User: What surface of the target does this nanobody cover?

Expert: The target is a Streptomyces helix-turn-helix transcriptional regulator. The nanobody covers neighbouring helices and an intervening loop, where alanines, a leucine and aromatic side chains lie beside charged residues. All structures and outcomes here come from computed models of the interface, not from measurements.

User: Here are the sequences, with the nanobody numbered sequentially rather than by an antibody scheme.

Target: MIRSGGRGALSAPQAYALGHRLREVREEQGLTRGQAADAAALFPTWISQIEGGEIHDLETVRAYARALGARVTGPRVMGARTARVRRP

Starting nanobody: QVQLVESGGGLVQPRGSLRLSCAASGFTTGFYIMSWYRQAPGKEREMVSTIIISSGLANYSDSVKGRFTISRDNAKNTVYLHMNSLKPEDTAVYYCNARRLLLNPWGQGTQVTVSS

The two are predicted to dock like this:
């Protein structure tokens, strides 16, 4: 059973909107997908899939958002900071 | 203090199998992402596999896809890398990495050697 507050599957429109916003957050930080992948400990193909709205698992999208210093609250991405994304 | 401790490395014959473990300690909440990397002498460190701790969704580099499986035991705060059909090219120090908010700890590494 999916809990209120962010576990479960995203609808296609939700996944698309969140992915697009996360791409903007990454680009605002000046990161390529490869750089974001390294920072997040995710494969670049997963970054591309999340940003393109292909990943409907909310927890996976949240994991990427957290690596960028952002929060997913329902269909929205909140709070991103460049100081929270660091290269190894 | 958060610590990651890898274990399970060793010397193995080609086409053999090993299971690596990465145990996390020193905190009250789990990591969101845990990953395995490896580094062979004279080469750059490369990501081998990654798992989303809450969902179990996993991914692999092309070089290990079909041979390695990452898994988790959330009750033990432990992630495993099941390595099958090992090749000499898999020889490397294997490192565990984890992510939680600002935390990005690494383990000390465990040596895997596949004899030729």

Does I33Y with S35M improve the fit to the target?

Expert: No, predicted binding worsens. In the binder's CDR1, Ile33 rests against target Leu42 and Ala63, while Ser35 hydrogen-bonds to the backbone of target Ala41. The variant has no reliable placement. Both replacements are bulkier and may crowd the loop, but their effects cannot be separated. The starting sequence remains the working design.

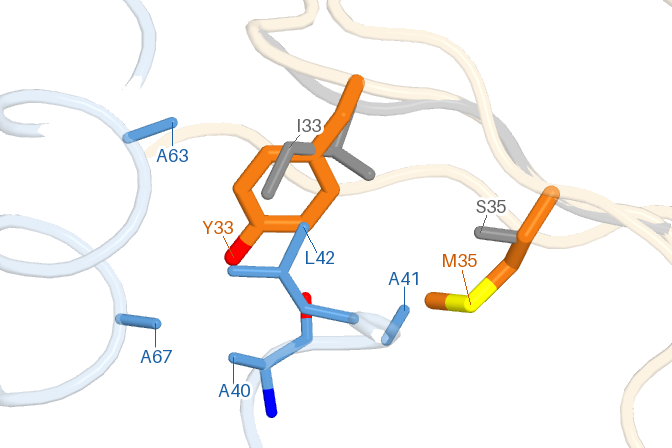
I33Y and S35M overlaid on the earlier pose near target Ala41, Leu42 and Ala63, with old side chains gray, new ones orange and target residues blue. Each close-up shows one of several predicted models, with close polar atoms joined by dashes; some don't hold up in repeat predictions, and the text doesn't count them.

User: Does L57R weaken or strengthen binding?

Expert: It is predicted to weaken it. The binder's CDR2 Leu57 lies against target Trp46 and Thr60, and with arginine the complex becomes uncertain. A long, charged side chain probably suits this largely nonpolar contact poorly. Leucine stays.

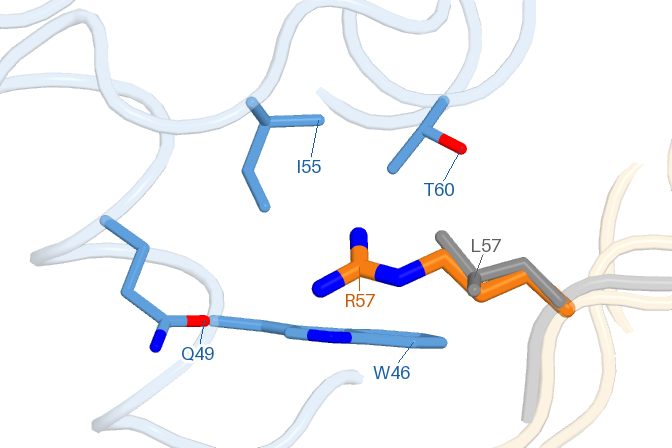
L57R overlaid on the earlier pose near target Trp46 and Thr60.

User: Before I order Y32I, does it hurt binding?

Expert: Yes, modelled binding suffers. The binder's CDR1 Tyr32 leans on target Arg66, whereas the isoleucine design finds no dependable position. A purely hydrocarbon side chain may offer too little to that charged neighbour.

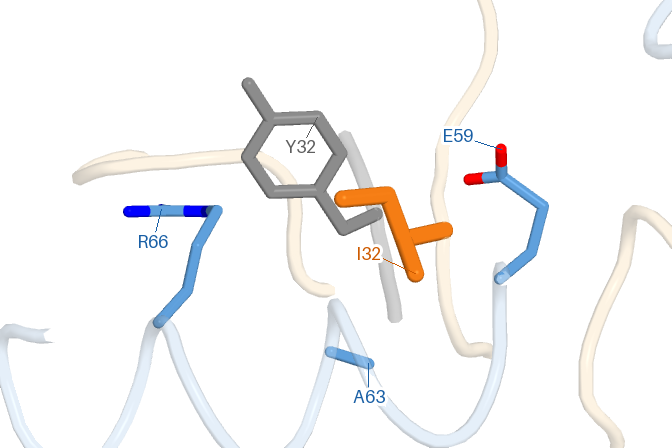
Y32I beside target Glu59, Ala63 and Arg66.

User: Does I52L with R99P make a better match?

Expert: No, computed binding worsens. The binder's CDR2 Ile52 touches target Trp46 and Thr60, and its CDR3 Arg99 hydrogen-bonds to the backbone of target Asp38 and Ala39. The variant cannot be placed with confidence. Proline cannot donate those bonds, though leucine's different branching could also matter.

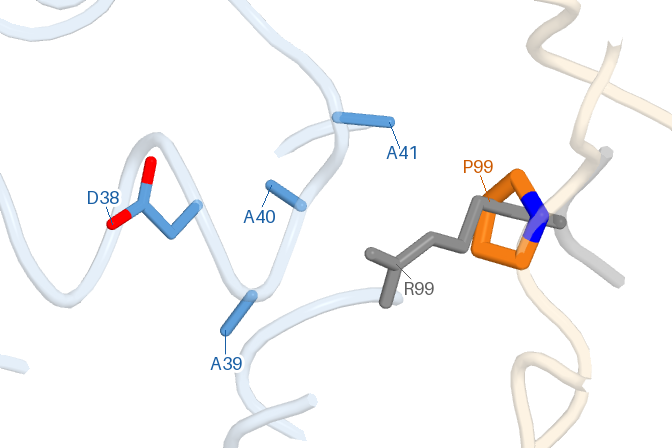
R99P overlaid on the earlier pose near target Asp38 through Ala41.

User: Which way does I52F move binding?

Expert: The prediction is weaker binding. Binder Ile52's contacts with target Trp46 and Thr60 give way to an uncertain arrangement. Phenylalanine is also hydrophobic, so the size or shape of its ring is the likelier problem.

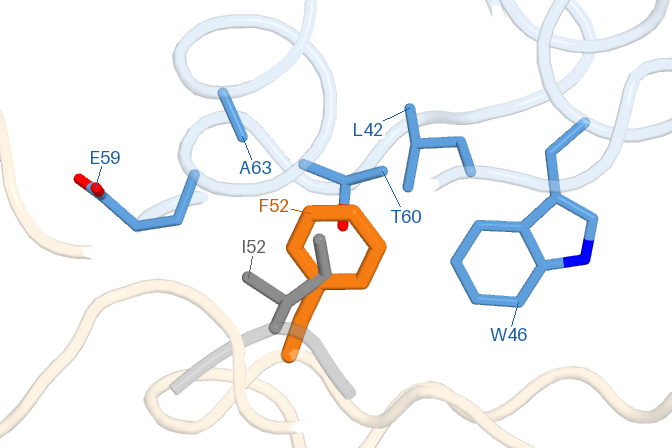
I52F near target Trp46, Glu59 and Thr60.

User: Would ordering S54G cost me any binding?

Expert: No, it is expected to help. Binder position 54, in CDR2, only grazes target Glu59 as either serine or glycine, but neighbouring Ser55 gains a hydrogen bond to target Asp57. Glycine's flexibility may let the loop adjust to make it. S54G joins the working design.

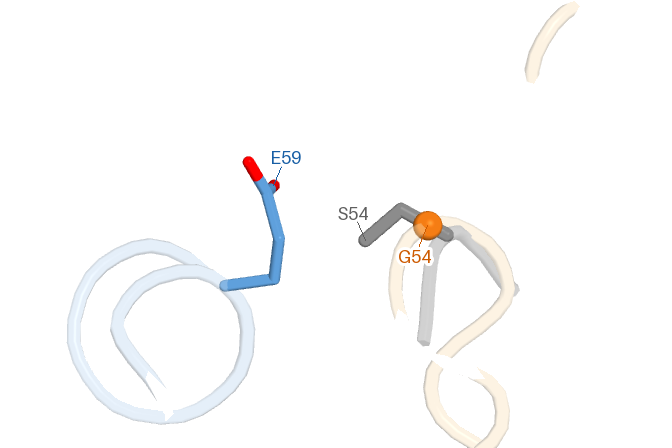
S54G beside target Glu59.

User: Does I33N improve complementarity?

Expert: No, predicted binding worsens. Binder residue 33 trades nonpolar contact with target Leu42 and Ala63 for hydrogen bonds to the backbone of target Ala40 and Ala41. Binder Ser35 also regains its bond to Ala41. In this setting the new bonds apparently do not repay the lost packing, so Ile33 stays.

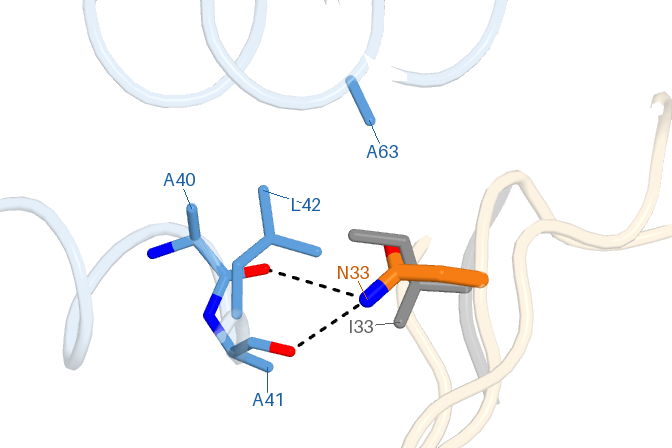
I33N near target Ala40, Ala41, Leu42 and Ala63.

User: Does Y32F strengthen or weaken binding?

Expert: It weakens it greatly in the model. Either ring at binder position 32 lies against target Arg66, so the contacts do not explain the drop. Tyrosine's hydroxyl may provide useful polarity beside the charge.

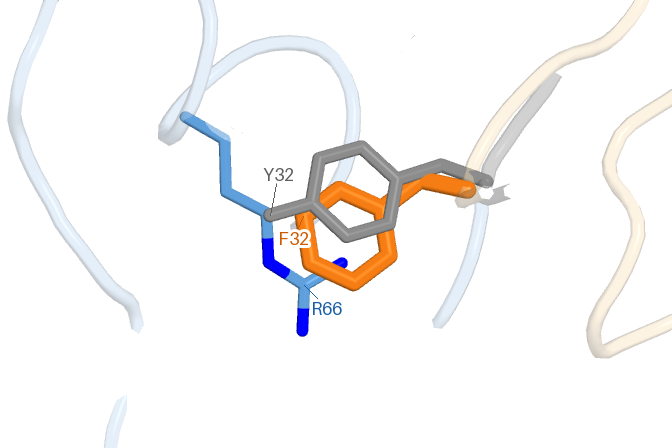
Y32F beside target Arg66.

User: Before Y32D goes on the order sheet, does it harm binding?

Expert: No, predicted binding improves. Binder Asp32 keeps tyrosine's contact with target Arg66 and adds a salt bridge, although binder Arg99 loses contact with target Ala40. Charge pairing plausibly supplies what isoleucine and phenylalanine could not. The working design now carries S54G and Y32D.

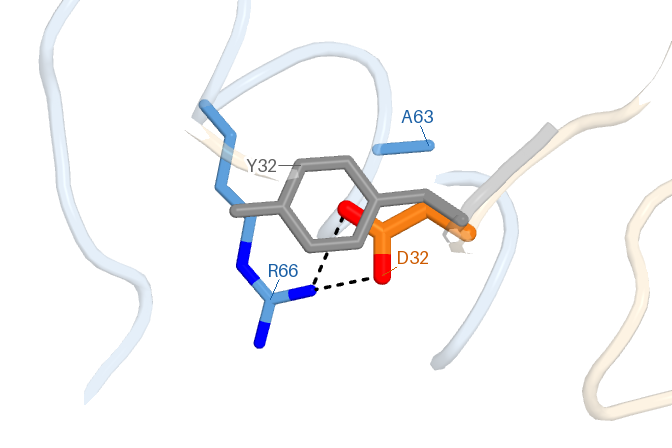
Y32D near target Ala63 and Arg66.

User: Does N59L fit the target better?

Expert: No, computed binding is far worse. The binder's CDR2 Asn59 sits against target Phe43 and Trp46, and leucine leaves the binding position unresolved. Aromatic neighbours might seem to invite leucine, but asparagine's flat, polar amide may fit better or support the binder's own structure.

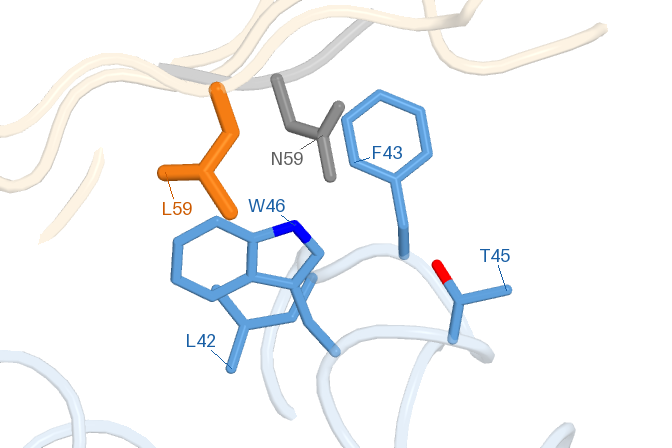
N59L near target Phe43 and Trp46.

User: Is binding weaker or stronger with R99K?

Expert: Neither, the prediction holds about steady. Binder Arg99 hydrogen-bonds to the backbone of target Asp38 and Ala39 and touches Ala41. Lysine loses the bonds but lies along target Ala39, Ala40 and Ala41, which may compensate. The working design keeps arginine.

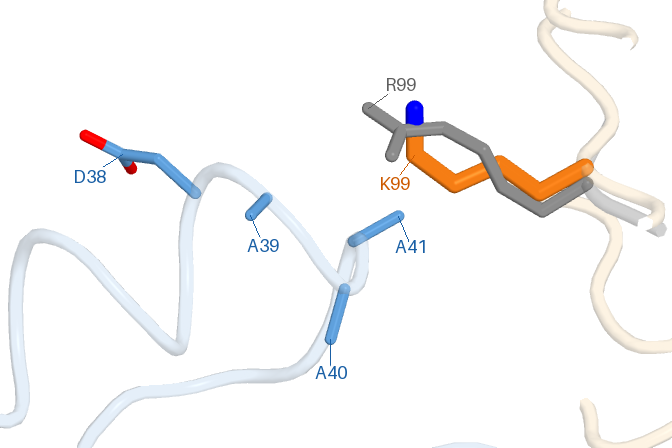
R99K beside target Asp38 through Ala41.

User: If I order D32E with S55W, does binding suffer?

Expert: Yes, severely, by prediction. Binder Asp32 pairs with target Arg66 and binder Ser55 bonds to target Asp57, but the variant has no trustworthy placement. Glutamate keeps the charge with a longer reach, while tryptophan replaces a small hydroxyl with a large ring system. Either could be responsible.

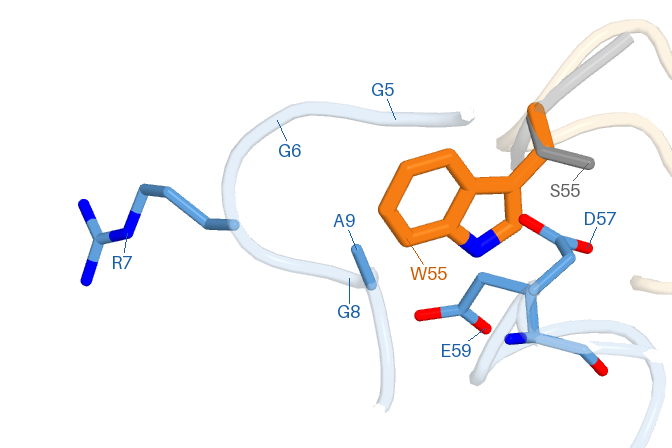
S55W overlaid on the earlier pose near target Arg7, Asp57 and Glu59.

User: Does S35L improve the fit?

Expert: No, modelled binding worsens. Binder Ser35 only brushes target Ala41 in the working design. Leucine makes fuller contact, but binder Thr50 loses its hydrogen bond to that alanine's backbone. The extra bulk may disturb the fit around the target loop, so serine stays.

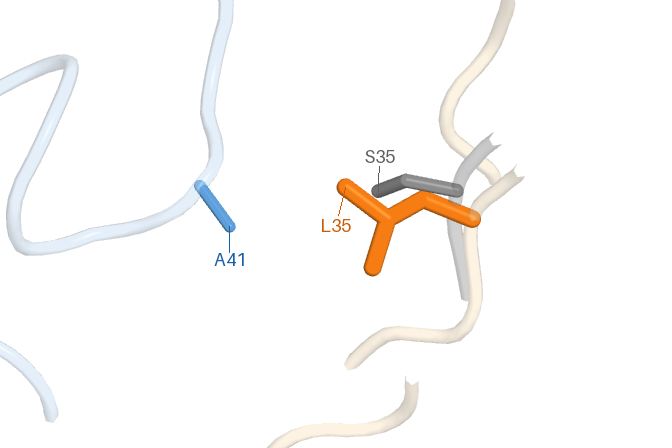
S35L beside target Ala41.

User: Does L102D weaken or strengthen binding?

Expert: Neither, predicted binding is about the same. Binder position 102, in CDR3, makes no lasting contact with the target as leucine or aspartate, which probably explains the tolerance. The working design is unchanged.

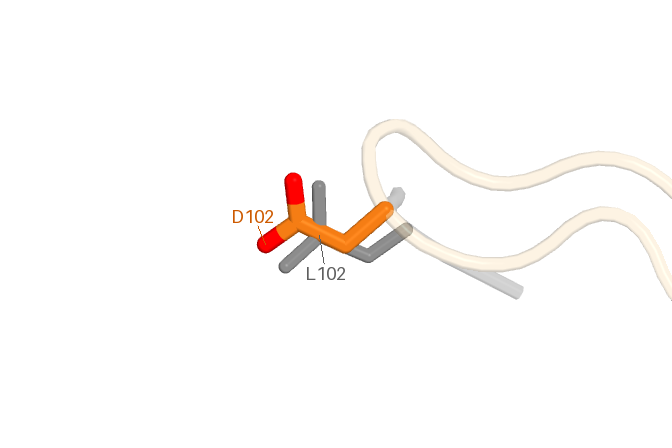
L102D, with no target residue close enough to be drawn.

User: Before I order I52R with R99F, does the pair hurt binding?

Expert: Yes, computed binding falls sharply. Binder Ile52 touches target Trp46, Glu59 and Thr60, and binder Arg99 bonds to the backbone of target Asp38 and Ala39. The variant's position is uncertain. It puts charge into a largely nonpolar contact and removes a hydrogen-bond donor, so neither substitution can be singled out.

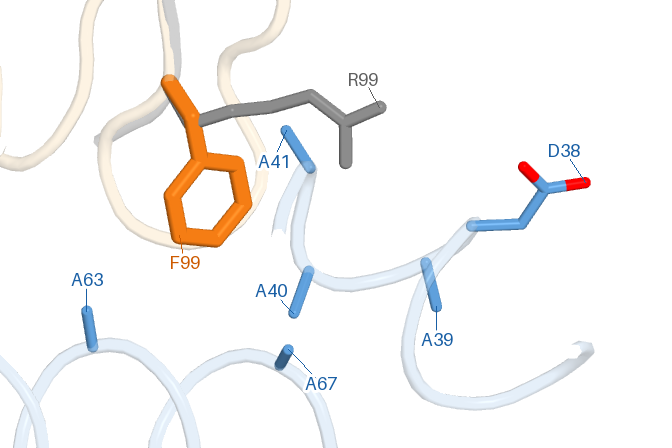
R99F overlaid on the earlier pose near target Asp38 through Ala41.

User: Does A58I improve complementarity?

Expert: No, predicted binding is much worse. The binder's CDR2 Ala58 makes only glancing contact with target Trp46, and isoleucine yields no convincing complex. That small contact explains little, though a branched side chain might shift binder Leu57 and Asn59, which both meet Trp46.

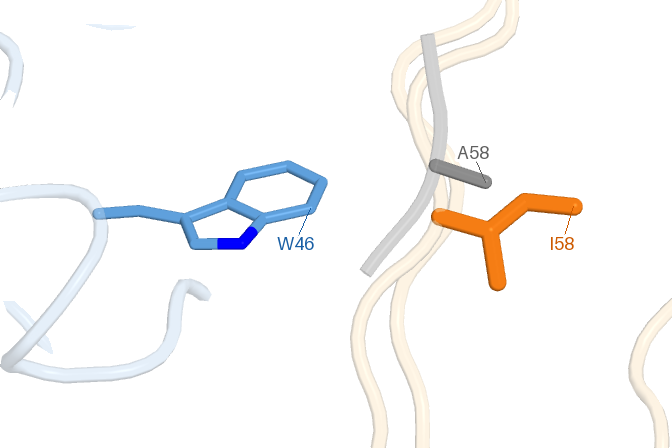
A58I beside target Trp46.

User: Does I33N with L102D weaken or strengthen binding?

Expert: The pair is predicted to strengthen it. Binder Asn33 again swaps contact with target Leu42 and Ala63 for bonds to the backbone of Ala40 and Ala41, while binder Asp102 has no stable target contact. Binder Asp32 now touches target Ala63, though binder Thr50 and Arg99 lose their bonds to target Ala41 and Asp38, respectively.

Alone, I33N fares worse and L102D is neutral, but that I33N design still has Tyr32. Asparagine may therefore benefit from Asp32, Asp102 or both. Both substitutions enter the working design.

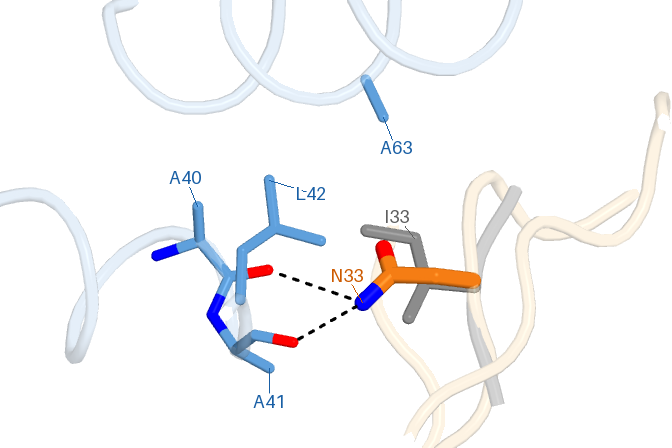
I33N near target Ala40, Ala41, Leu42 and Ala63.

User: Would putting L101G on the order sheet hurt binding?

Expert: No, modelled binding improves. The binder's CDR3 Leu101 presses against target Arg66, whereas glycine only skims Arg66 and Ala67. Binder Arg99 gains contact with target Ala39, and binder Arg100 with Arg66. Removing the side chain may let the loop settle differently. L101G is carried forward.

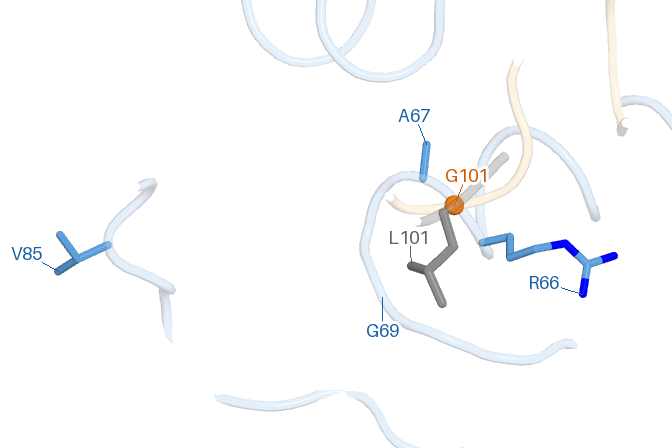
L101G near target Arg66 and Ala67.

User: Does D32Q make a better match to the target?

Expert: No, predicted binding is far worse. Binder Gln32 still touches target Ala63 and Arg66, but the salt bridge disappears. Binder Arg100 also loses contact with Arg66, and even relief from those adjacent positive charges does not compensate. This suggests that aspartate's charge matters and may help Arg100 sit there. Asp32 stays.

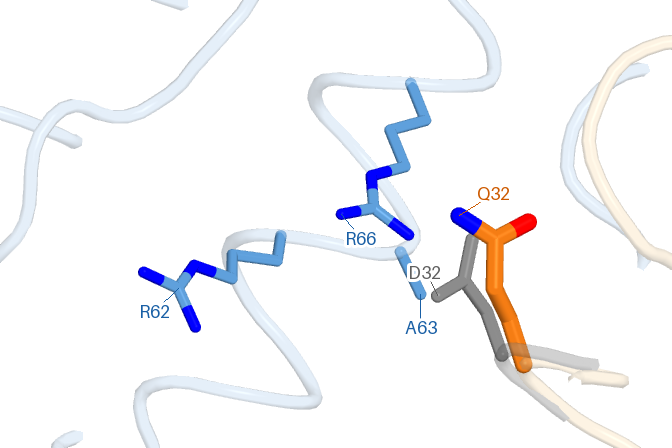
D32Q near target Arg62, Ala63 and Arg66.

User: Which design is best overall?

Expert: The one carrying Y32D, I33N, S54G, L101G and L102D. Its interface is modelled with confidence, and its predicted binding is far better than the starting nanobody's.

Final nanobody: QVQLVESGGGLVQPRGSLRLSCAASGFTTGFDNMSWYRQAPGKEREMVSTIIIGSGLANYSDSVKGRFTISRDNAKNTVYLHMNSLKPEDTAVYYCNARRGDLNPWGQGTQVTVSS

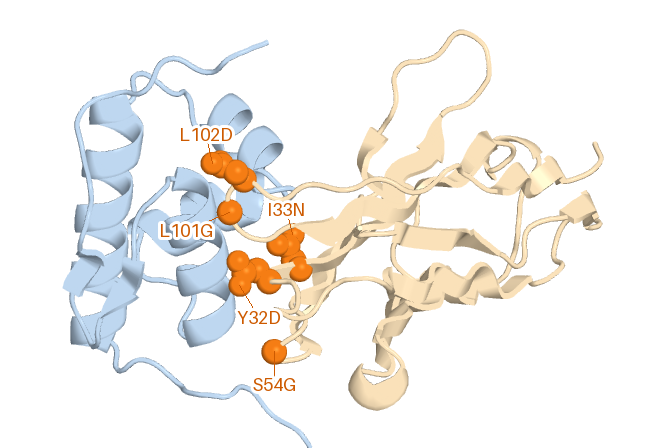
The final complex, with the target pale blue, the binder pale orange and side chains that differ from the start as orange spheres.

User: What does this target want from a binder?

Expert: The predictions favor a negative partner for target Arg66, supplied by binder Asp32. Along the backbone of target Ala39 to Ala41, they favor hydrogen-bond donors at binder Asn33, Ser35 and Arg99. Asparagine's advantage appears only alongside Asp32 and Asp102, and lysine does about as well as arginine at 99.

Target Phe43 and Trp46 are covered by binder Met47, Thr50, Ile52, Leu57, Asn59 and Ser61. Here the predictions favor keeping aliphatic side chains at 52 and 57, alanine at 58 and asparagine at 59. They also favor glycine at binder positions 54 and 101, apparently so that neighbours can engage: Ser55 with target Asp57, and Arg100 with target Arg66.

In the binder, the models argue against uncharged replacements for Asp32, added bulk at 35, 52 or 58, and arginine at 57. They also caution against leucine at 59, even though it faces aromatic target residues.